The target is the C-terminal domain-containing minichromosome maintenance (MCM) protein of a Desulfurococcaceae archaeon, possibly just one domain of it: MGELENFLSLRPQARARYLTILKLLINPLRWSEVRAGVSVKLKREVSDKQLTHYLKELIDYGLIEKPITST

The starting binder was a nanobody: QVQLQESGGGLVQTGGSLRLSCKASGRTSSLKDMAWSRQAPGKQREFVASINLLIGLTYYSGSVKGRFTVSRDNAKETVYLQMNDLKPEDSAVYYCAAGRDGYFGNPDDYLDYWGRGTQVTVSS

Structure prediction before any mutation:
């Protein structure tokens, strides 16, 4: 998995954040459940604004697919 | 308290196009998700498409993927459904829905608010 490790190597202090998000998104979840799971893992409250930012970085790098754009 | 108002329904020929609009009003700042569902006579309501209002991520049912596009105008609190290559089986009442929680994947009716619906009829 070269793409993920490339993304994470540029962000070594954020590794737990992004891996946790990706693990949570293996199965369908509510936004609130993803936010809570990341907050628990990081042992701090993650805001909606912070989660939005994290998800947009994953989307922009191509680690989370926008459903309409690839077909 | 949120109110949803659909518009843009009507009669169209097979192969034609329509664009539905859904305007949200009231306490809309709490909304994270907006979606379209539809119900034909004698059938269960089915999910059509959704959009996350924070990150713009979209989801589609298999029956409409590649033909329908959901989009938004956050400045006007409006979501659109562009329906192309319409077929008679797309005939239904189309409902706009919105949720205070977002959803990653196909929703299981976690949506809090529903509109009155707008009729779409596709003729042969």
């Amino acid at each position: 998995m070269g793409e993920l490790e490339n993304f994470l190597s540029l962000r070594p202090q954020a590794r737990a954040r992004y891996l946790t998000i990706l693990k949570l998104l293996i199965n369908p979840l509510r936004w609130s459940e993803v936010r809570a799971g990341v907050s628990v893992k990081l042992k701090r409250e993650v805001s909606d604004k912070q989660l939005t930012h994290y998800l947009k970085e994953l989307i922009d790098y191509g680690l989370i697919e926008k459903p309409i754009t690839s077909t | 308290q949120v109110q949803l108002q659909e518009s843009g329904g009507g009669l169209v020929q097979t192969g034609g196009s329509l664009r539905l609009s859904c305007k949200a009003s009231g306490r809309t700042s709490s909304l994270k998700d907006m979606a379209w569902s539809r119900q034909a006579p004698g059938k269960q309501r089915e999910f059509v498409a959704s959009i996350n209002l924070l990150i713009g991520l979209t989801y589609y049912s298999g029956s409409v993927k590649g033909r329908f596009t959901v989009s938004r105008d956050n400045a006007k609190e409006t979501v659109y459904l562009q329906m192309n290559d319409l077929k008679p089986e797309d005939s239904a009442v189309y409902y706009c829905a919105a949720g205070r929680d977002g959803y990653f994947g196909n929703p299981d009716d976690y949506l809090d608010y529903w509109g009155r619906g707008t009729q779409v009829t596709v003729s042969s």

Residues are numbered sequentially along each chain, not by an antibody scheme. All structures and changes in binding came from computation, not measurement.

The site combined helical target residues, including L25, W31, S32, V34, D48, T52, L55 and I59, with loops around P28–R30 and I64–P67. The nanobody's CDR3 lay along target P28–S32, its CDR2 reached from target W31 toward K66, and its CDR1 met target W31 and D48. The starting sequence served as the first working design.

The first variant was I55V/T58R/G99F. Binder I55 had nestled among target W31, T52, L55, K56 and I59, while binder T58 grazed target P67 and I68, and G99 had no lasting partner. Against the working design, it lost heavily on predicted affinity. No reliable pose emerged, so contacts could not explain the loss.

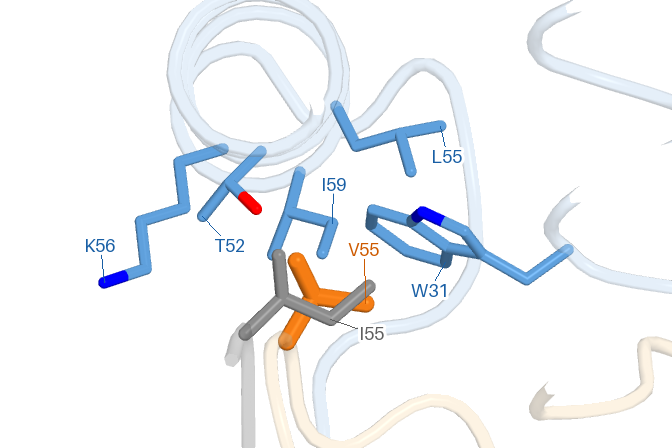
Binder edit I55V, with the old side chain gray, the new one orange, and target W31, T52, L55, K56 and I59 blue. These views use one predicted model apiece and draw its polar contacts as dashes; only those that persist from model to model count as bonds in the text.

L57Y/T58R/G102Q changed the leucine resting on target K66, the neighboring threonine, and a glycine whose backbone hydrogen-bonded to that of target W31. It sharply lowered predicted affinity and left the placement uncertain. Glycine permits close approaches and unusual backbone angles, which a glutamine might have obstructed.

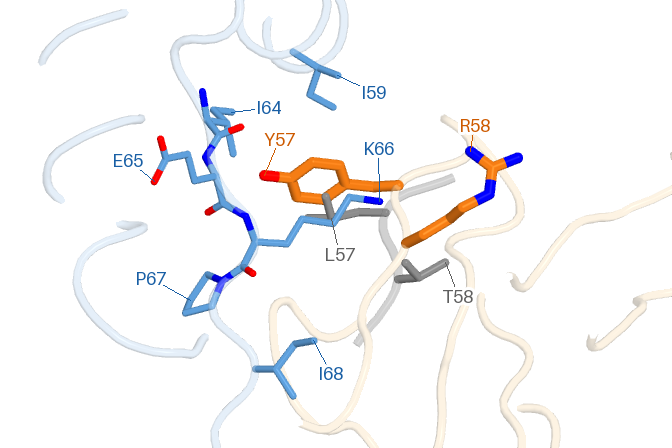
L57Y and T58R beside target I59 and I64–I68.

G102K/F104W/Y110L replaced that glycine, a tyrosine lying against target R30, and binder F104, which touched target L25, R30, W31, V34 and L55. The modelled grip loosened greatly, with no dependable pose. Added bulk at binder 102 or 104 may have kept CDR3 from seating.

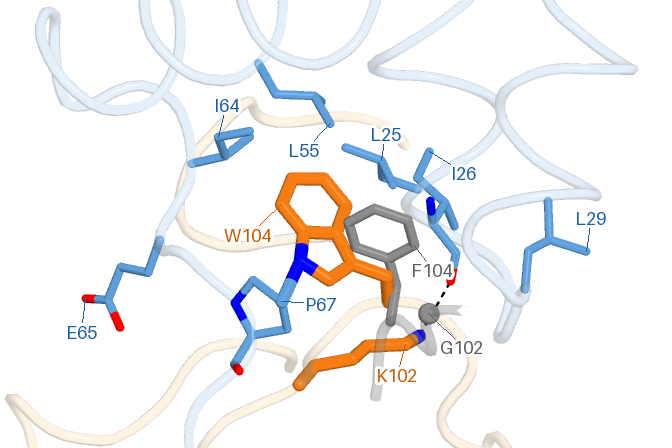
F104W and G102K with target L25, L29, L55 and I64.

I55V/Y103L/Y110D shortened the CDR2 isoleucine and removed the rings of binder Y103, which lay along target P28, L29 and R30, and binder Y110. The prediction flagged an affinity loss. The new contacts were unresolved, but leucine may cover that target loop less well than a flat ring.

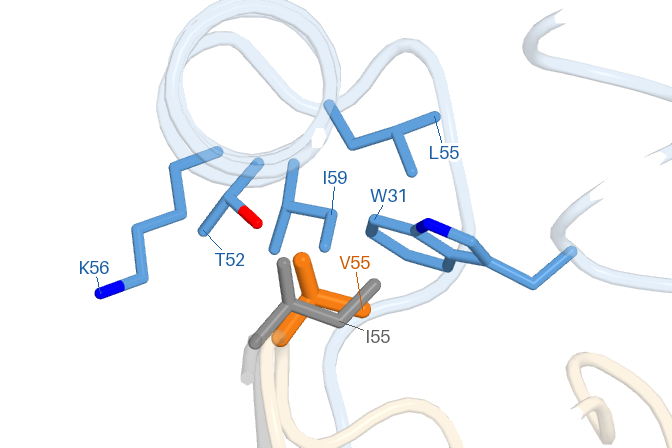
I55V among target W31, T52, L55, K56 and I59.

I55H/G102Q/Y110D put polar side chains at positions that had met the target's W31–I59 patch, W31 backbone and R30, respectively. Computed engagement fell far below the working design's, and no trustworthy complex formed. Histidine may suit that largely greasy patch poorly, though losing the glycine was also a plausible cause.

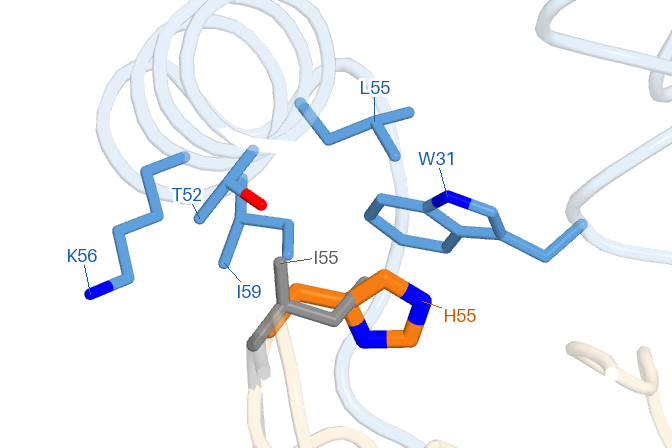
I55H, overlaid on the earlier pose, with target W31, T52, L55 and I59.

L54F/L57F/Y59W enlarged CDR2 residues that had touched target W31, K66 and, faintly, P67. Predicted affinity declined steeply. With no credible pose to inspect, crowding by the larger rings remained only a guess.

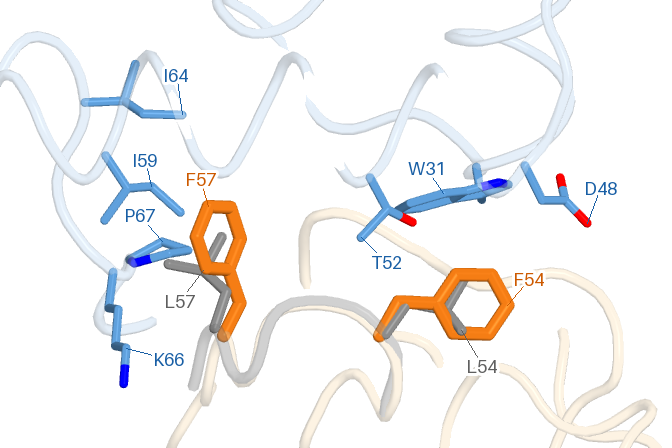
L57F and L54F near target W31, I59, I64 and K66.

I55L/F104T/Y110P altered the isoleucine facing the target's helical surface, the phenylalanine reaching target L25 and V34, and the tyrosine on target R30. This variant lost by a wide margin on predicted affinity and could not be placed reliably. Small, polar threonine would probably underfill the phenylalanine's hydrophobic niche, and proline might distort CDR3.

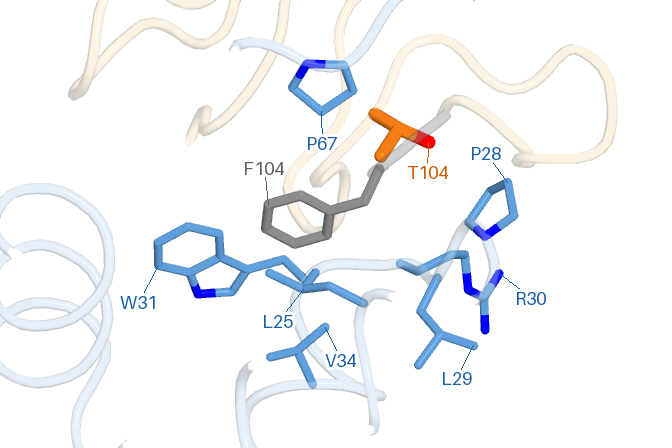
F104T with target L25, L29, R30, W31 and V34.

In N52R/D101N/G102Y, binder N52 had only brushed target W31, whereas D101, next to the glycine, hydrogen-bonded to the side chain and backbone of target S32. The edits greatly lowered expected affinity, leaving no clear pose. Neutral asparagine may accept those bonds less well than aspartate, and tyrosine may not fit where glycine did.

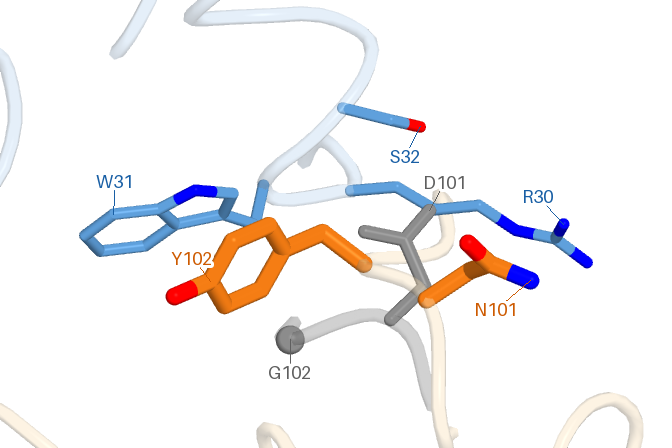
D101N and G102Y, overlaid on the earlier pose, with target R30, W31 and S32.

T58I/G102I/F104V placed branched hydrophobic residues at the light contact with target P67, the bond to target W31, and the niche by target V34. The predicted grip became much looser, and the geometry was uncertain. Branching close to the backbone restricts its shape, which may have hindered CDR3's pairing with the target.

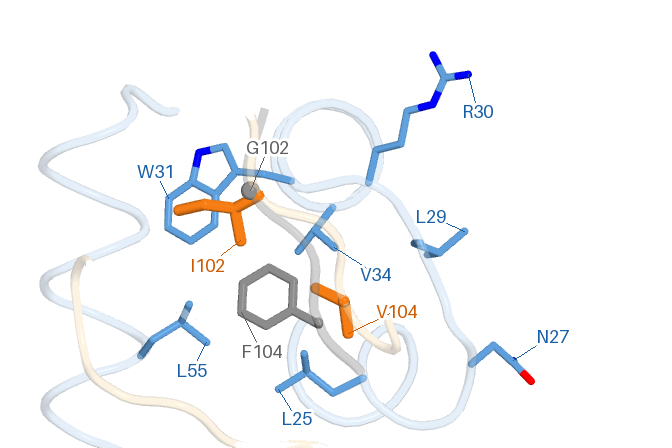
F104V and G102I with target L25, L29, W31 and V34.

K32H/L57V/D101S edited the lysine that touched target W31 and formed a salt bridge with target D48, plus the binder's contacts with target K66 and S32. The calculation pointed to lower affinity without settling on a pose. Shorter, mostly neutral histidine would likely forfeit the bridge, and serine might not reach aspartate's partners.

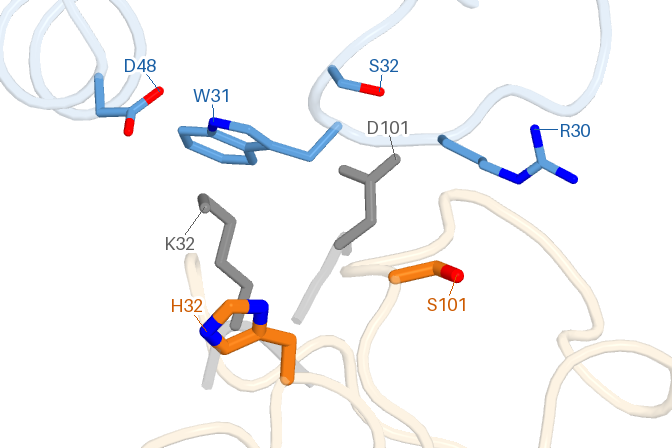
D101S and K32H with target R30, W31, S32 and D48.

I55D/G102R/Y103S introduced charges at positions touching target W31 and removed the ring covering target P28–R30. Modelled engagement was greatly reduced, with no convincing arrangement. Burying aspartate against hydrophobic residues is costly, although either CDR3 edit could also have been responsible.

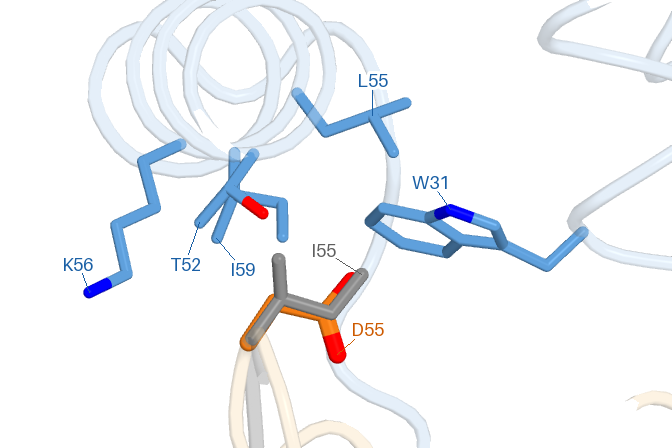
I55D, overlaid on the earlier pose, with target W31, L55, K56 and I59.

L54F/Y103L/F104Y changed the residues against target W31, the target P28 loop and the niche by target L25. Predicted affinity declined, and the contacts could not be read with confidence. Tyrosine preserved the ring at binder 104, but its hydroxyl may have lacked a partner there.

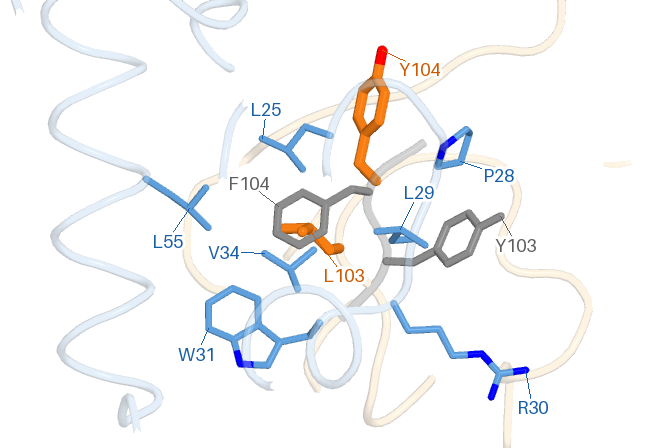
F104Y and Y103L with target L25, P28–W31 and V34.

D33M/I55V/T58R combined an edit at binder D33, which had no stable target contact, with edits to the isoleucine by target K56 and the threonine skimming target P67 and I68. It won on predicted affinity, and all three edits entered the working design. Binder V55 kept target W31, T52, L55 and I59 but released K56, R58 only grazed target P67, and M33 found no steady partner. These contacts did not explain the gain, though methionine might have helped support the binder's own loops.

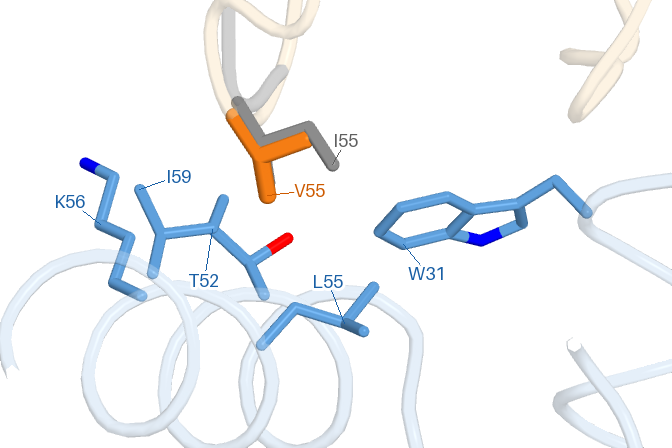
I55V against target W31, T52, L55, K56 and I59.

In this working design, binder L57 rested on target I59 and I64, and binder Y59 on target I68. L57F/Y59F/Y103I changed both, along with the ring over target P28–R30. It cut predicted affinity sharply and yielded no reliable pose. A rigid ring at 57 may have fitted poorly, or isoleucine at 103 may have covered too little.

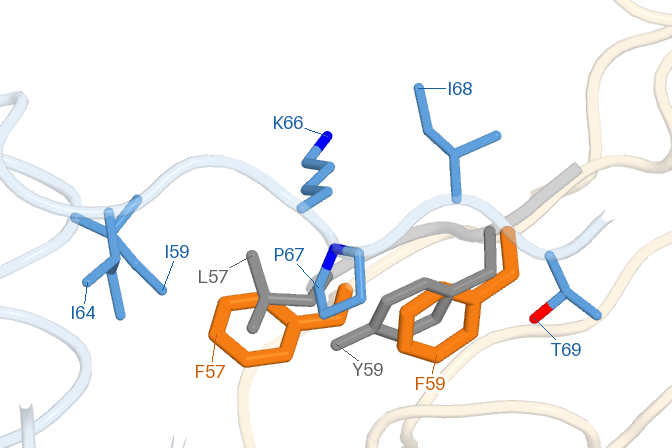
L57F and Y59F near target I59, I64, P67 and I68.

L57Y/N106R/Y110H altered the same leucine, an asparagine with no lasting target contact, and the tyrosine on target R30. The computed grip loosened, and the pose shifted. Binder Y57 touched target I59, E65 and P67 and hydrogen-bonded to the E65 backbone. Binder R58 met target I68 and bonded to its backbone, while binder D108 formed a salt bridge with target R30.

However, binder V55 lost target I59, binder Y103 lost target P28 and L29, and neither R106 nor H110 engaged steadily. The new polar bonds apparently did not repay the lost hydrophobic packing.

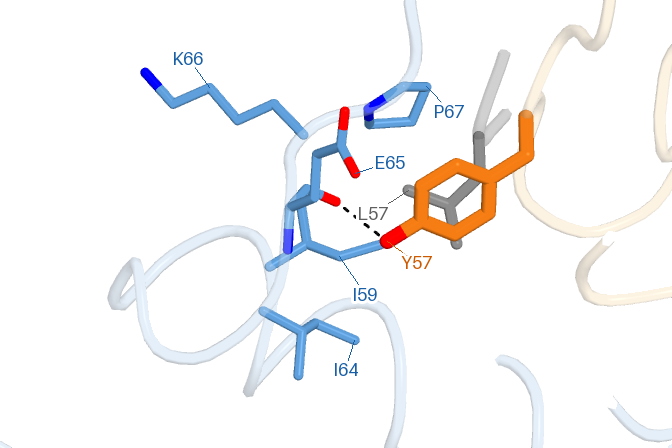
L57Y with target I59, I64, E65 and P67.

L54F/D101Q/G102R enlarged the leucine on target W31 and the pair hydrogen-bonded to target S32 and W31. The prediction signalled a large affinity loss, with the binding mode unresolved. Longer side chains may have disturbed the close spacing those bonds require.

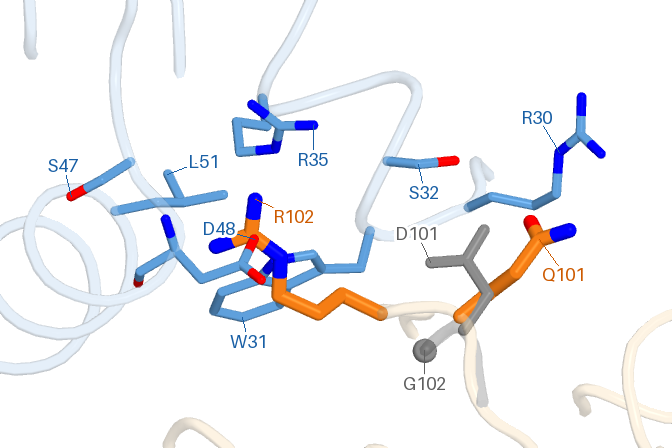
D101Q and G102R, overlaid on the earlier pose, with target R30, W31, S32 and D48.

L57F/D101F/G105L replaced the leucine on target I59 and I64, the aspartate bonded to target S32, and a glycine without a steady partner. Expected engagement dropped far below the working design's, and no pose was convincing. Phenylalanine's side chain cannot replace aspartate's hydrogen bonds, which was one plausible cause.

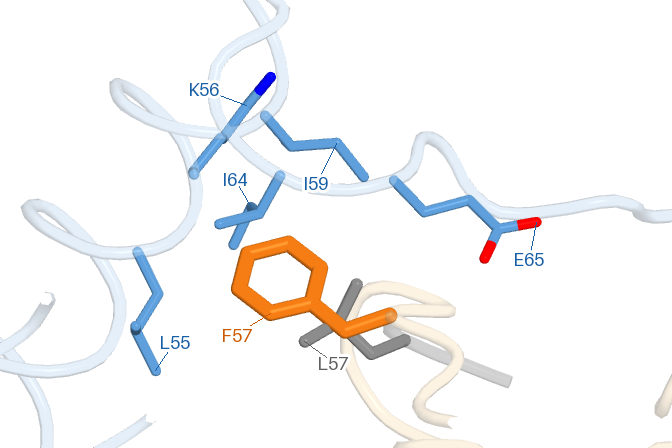
L57F beside target L55, K56, I59 and I64.

G99F/Y110I/L111F edited the flanks of CDR3, where only Y110 had held a steady contact, with target R30. Predicted affinity improved greatly, and all three edits were kept. Binder F99 and I110 merely brushed target R30, and F111 had no stable target contact, so the interface did not account for the gain. Together, these hydrophobic residues may have braced CDR3 in its binding shape.

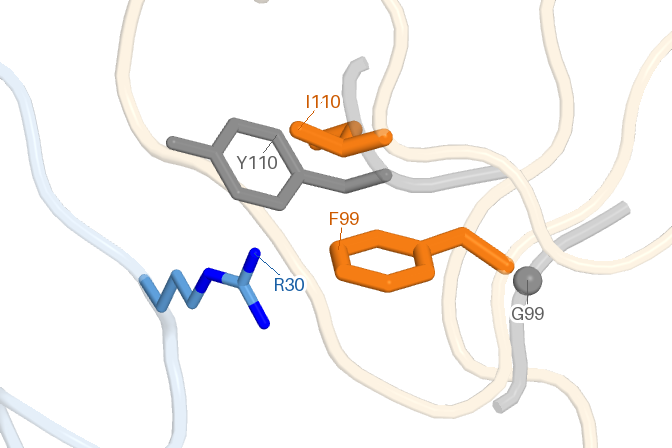
Y110I and G99F beside target R30.

The best design overall carried D33M/I55V/T58R/G99F/Y110I/L111F: QVQLQESGGGLVQTGGSLRLSCKASGRTSSLKMMAWSRQAPGKQREFVASINLLVGLRYYSGSVKGRFTVSRDNAKETVYLQMNDLKPEDSAVYYCAAFRDGYFGNPDDIFDYWGRGTQVTVSS

Its predicted binding was far better than the start's, with moderate confidence in the modelled interface. It contained all of I55V/T58R/G99F, the set that fared so poorly alone, so the effect of those edits depended on the surrounding sequence.

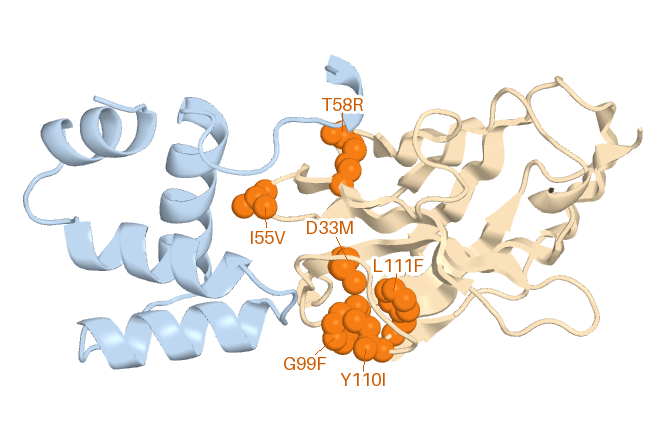
The final complex, with the target pale blue, the binder pale orange, and side chains that differ from the start as orange spheres.

The predictions favor a binder that surrounds target W31 and pairs with the backbone beside it. In CDR3, that means aspartate at 101 to hydrogen-bond with target S32, glycine at 102 against the target W31 backbone, and tyrosine at 103 over target P28–R30. Phenylalanine at 104 fills the hydrophobic niche while bonding to the backbone of target L29. Elsewhere, they favor lysine at binder 32 for target D48, and modest aliphatic residues at binder 54, 55 and 57 for the surface spanning target W31, L55, I59 and I64. Hydrophobic residues at binder 33, 99, 110 and 111 accompanied the predicted gains despite little direct contact.

The predictions disfavor a side chain at binder 102, replacements for D101, Y103 or F104, aromatic rings at 54 or 57, polar residues at 55, and new polar bonds bought at the expense of packing. Because edits always came in groups, these preferences are inferred from recurring patterns, and none was tested on its own.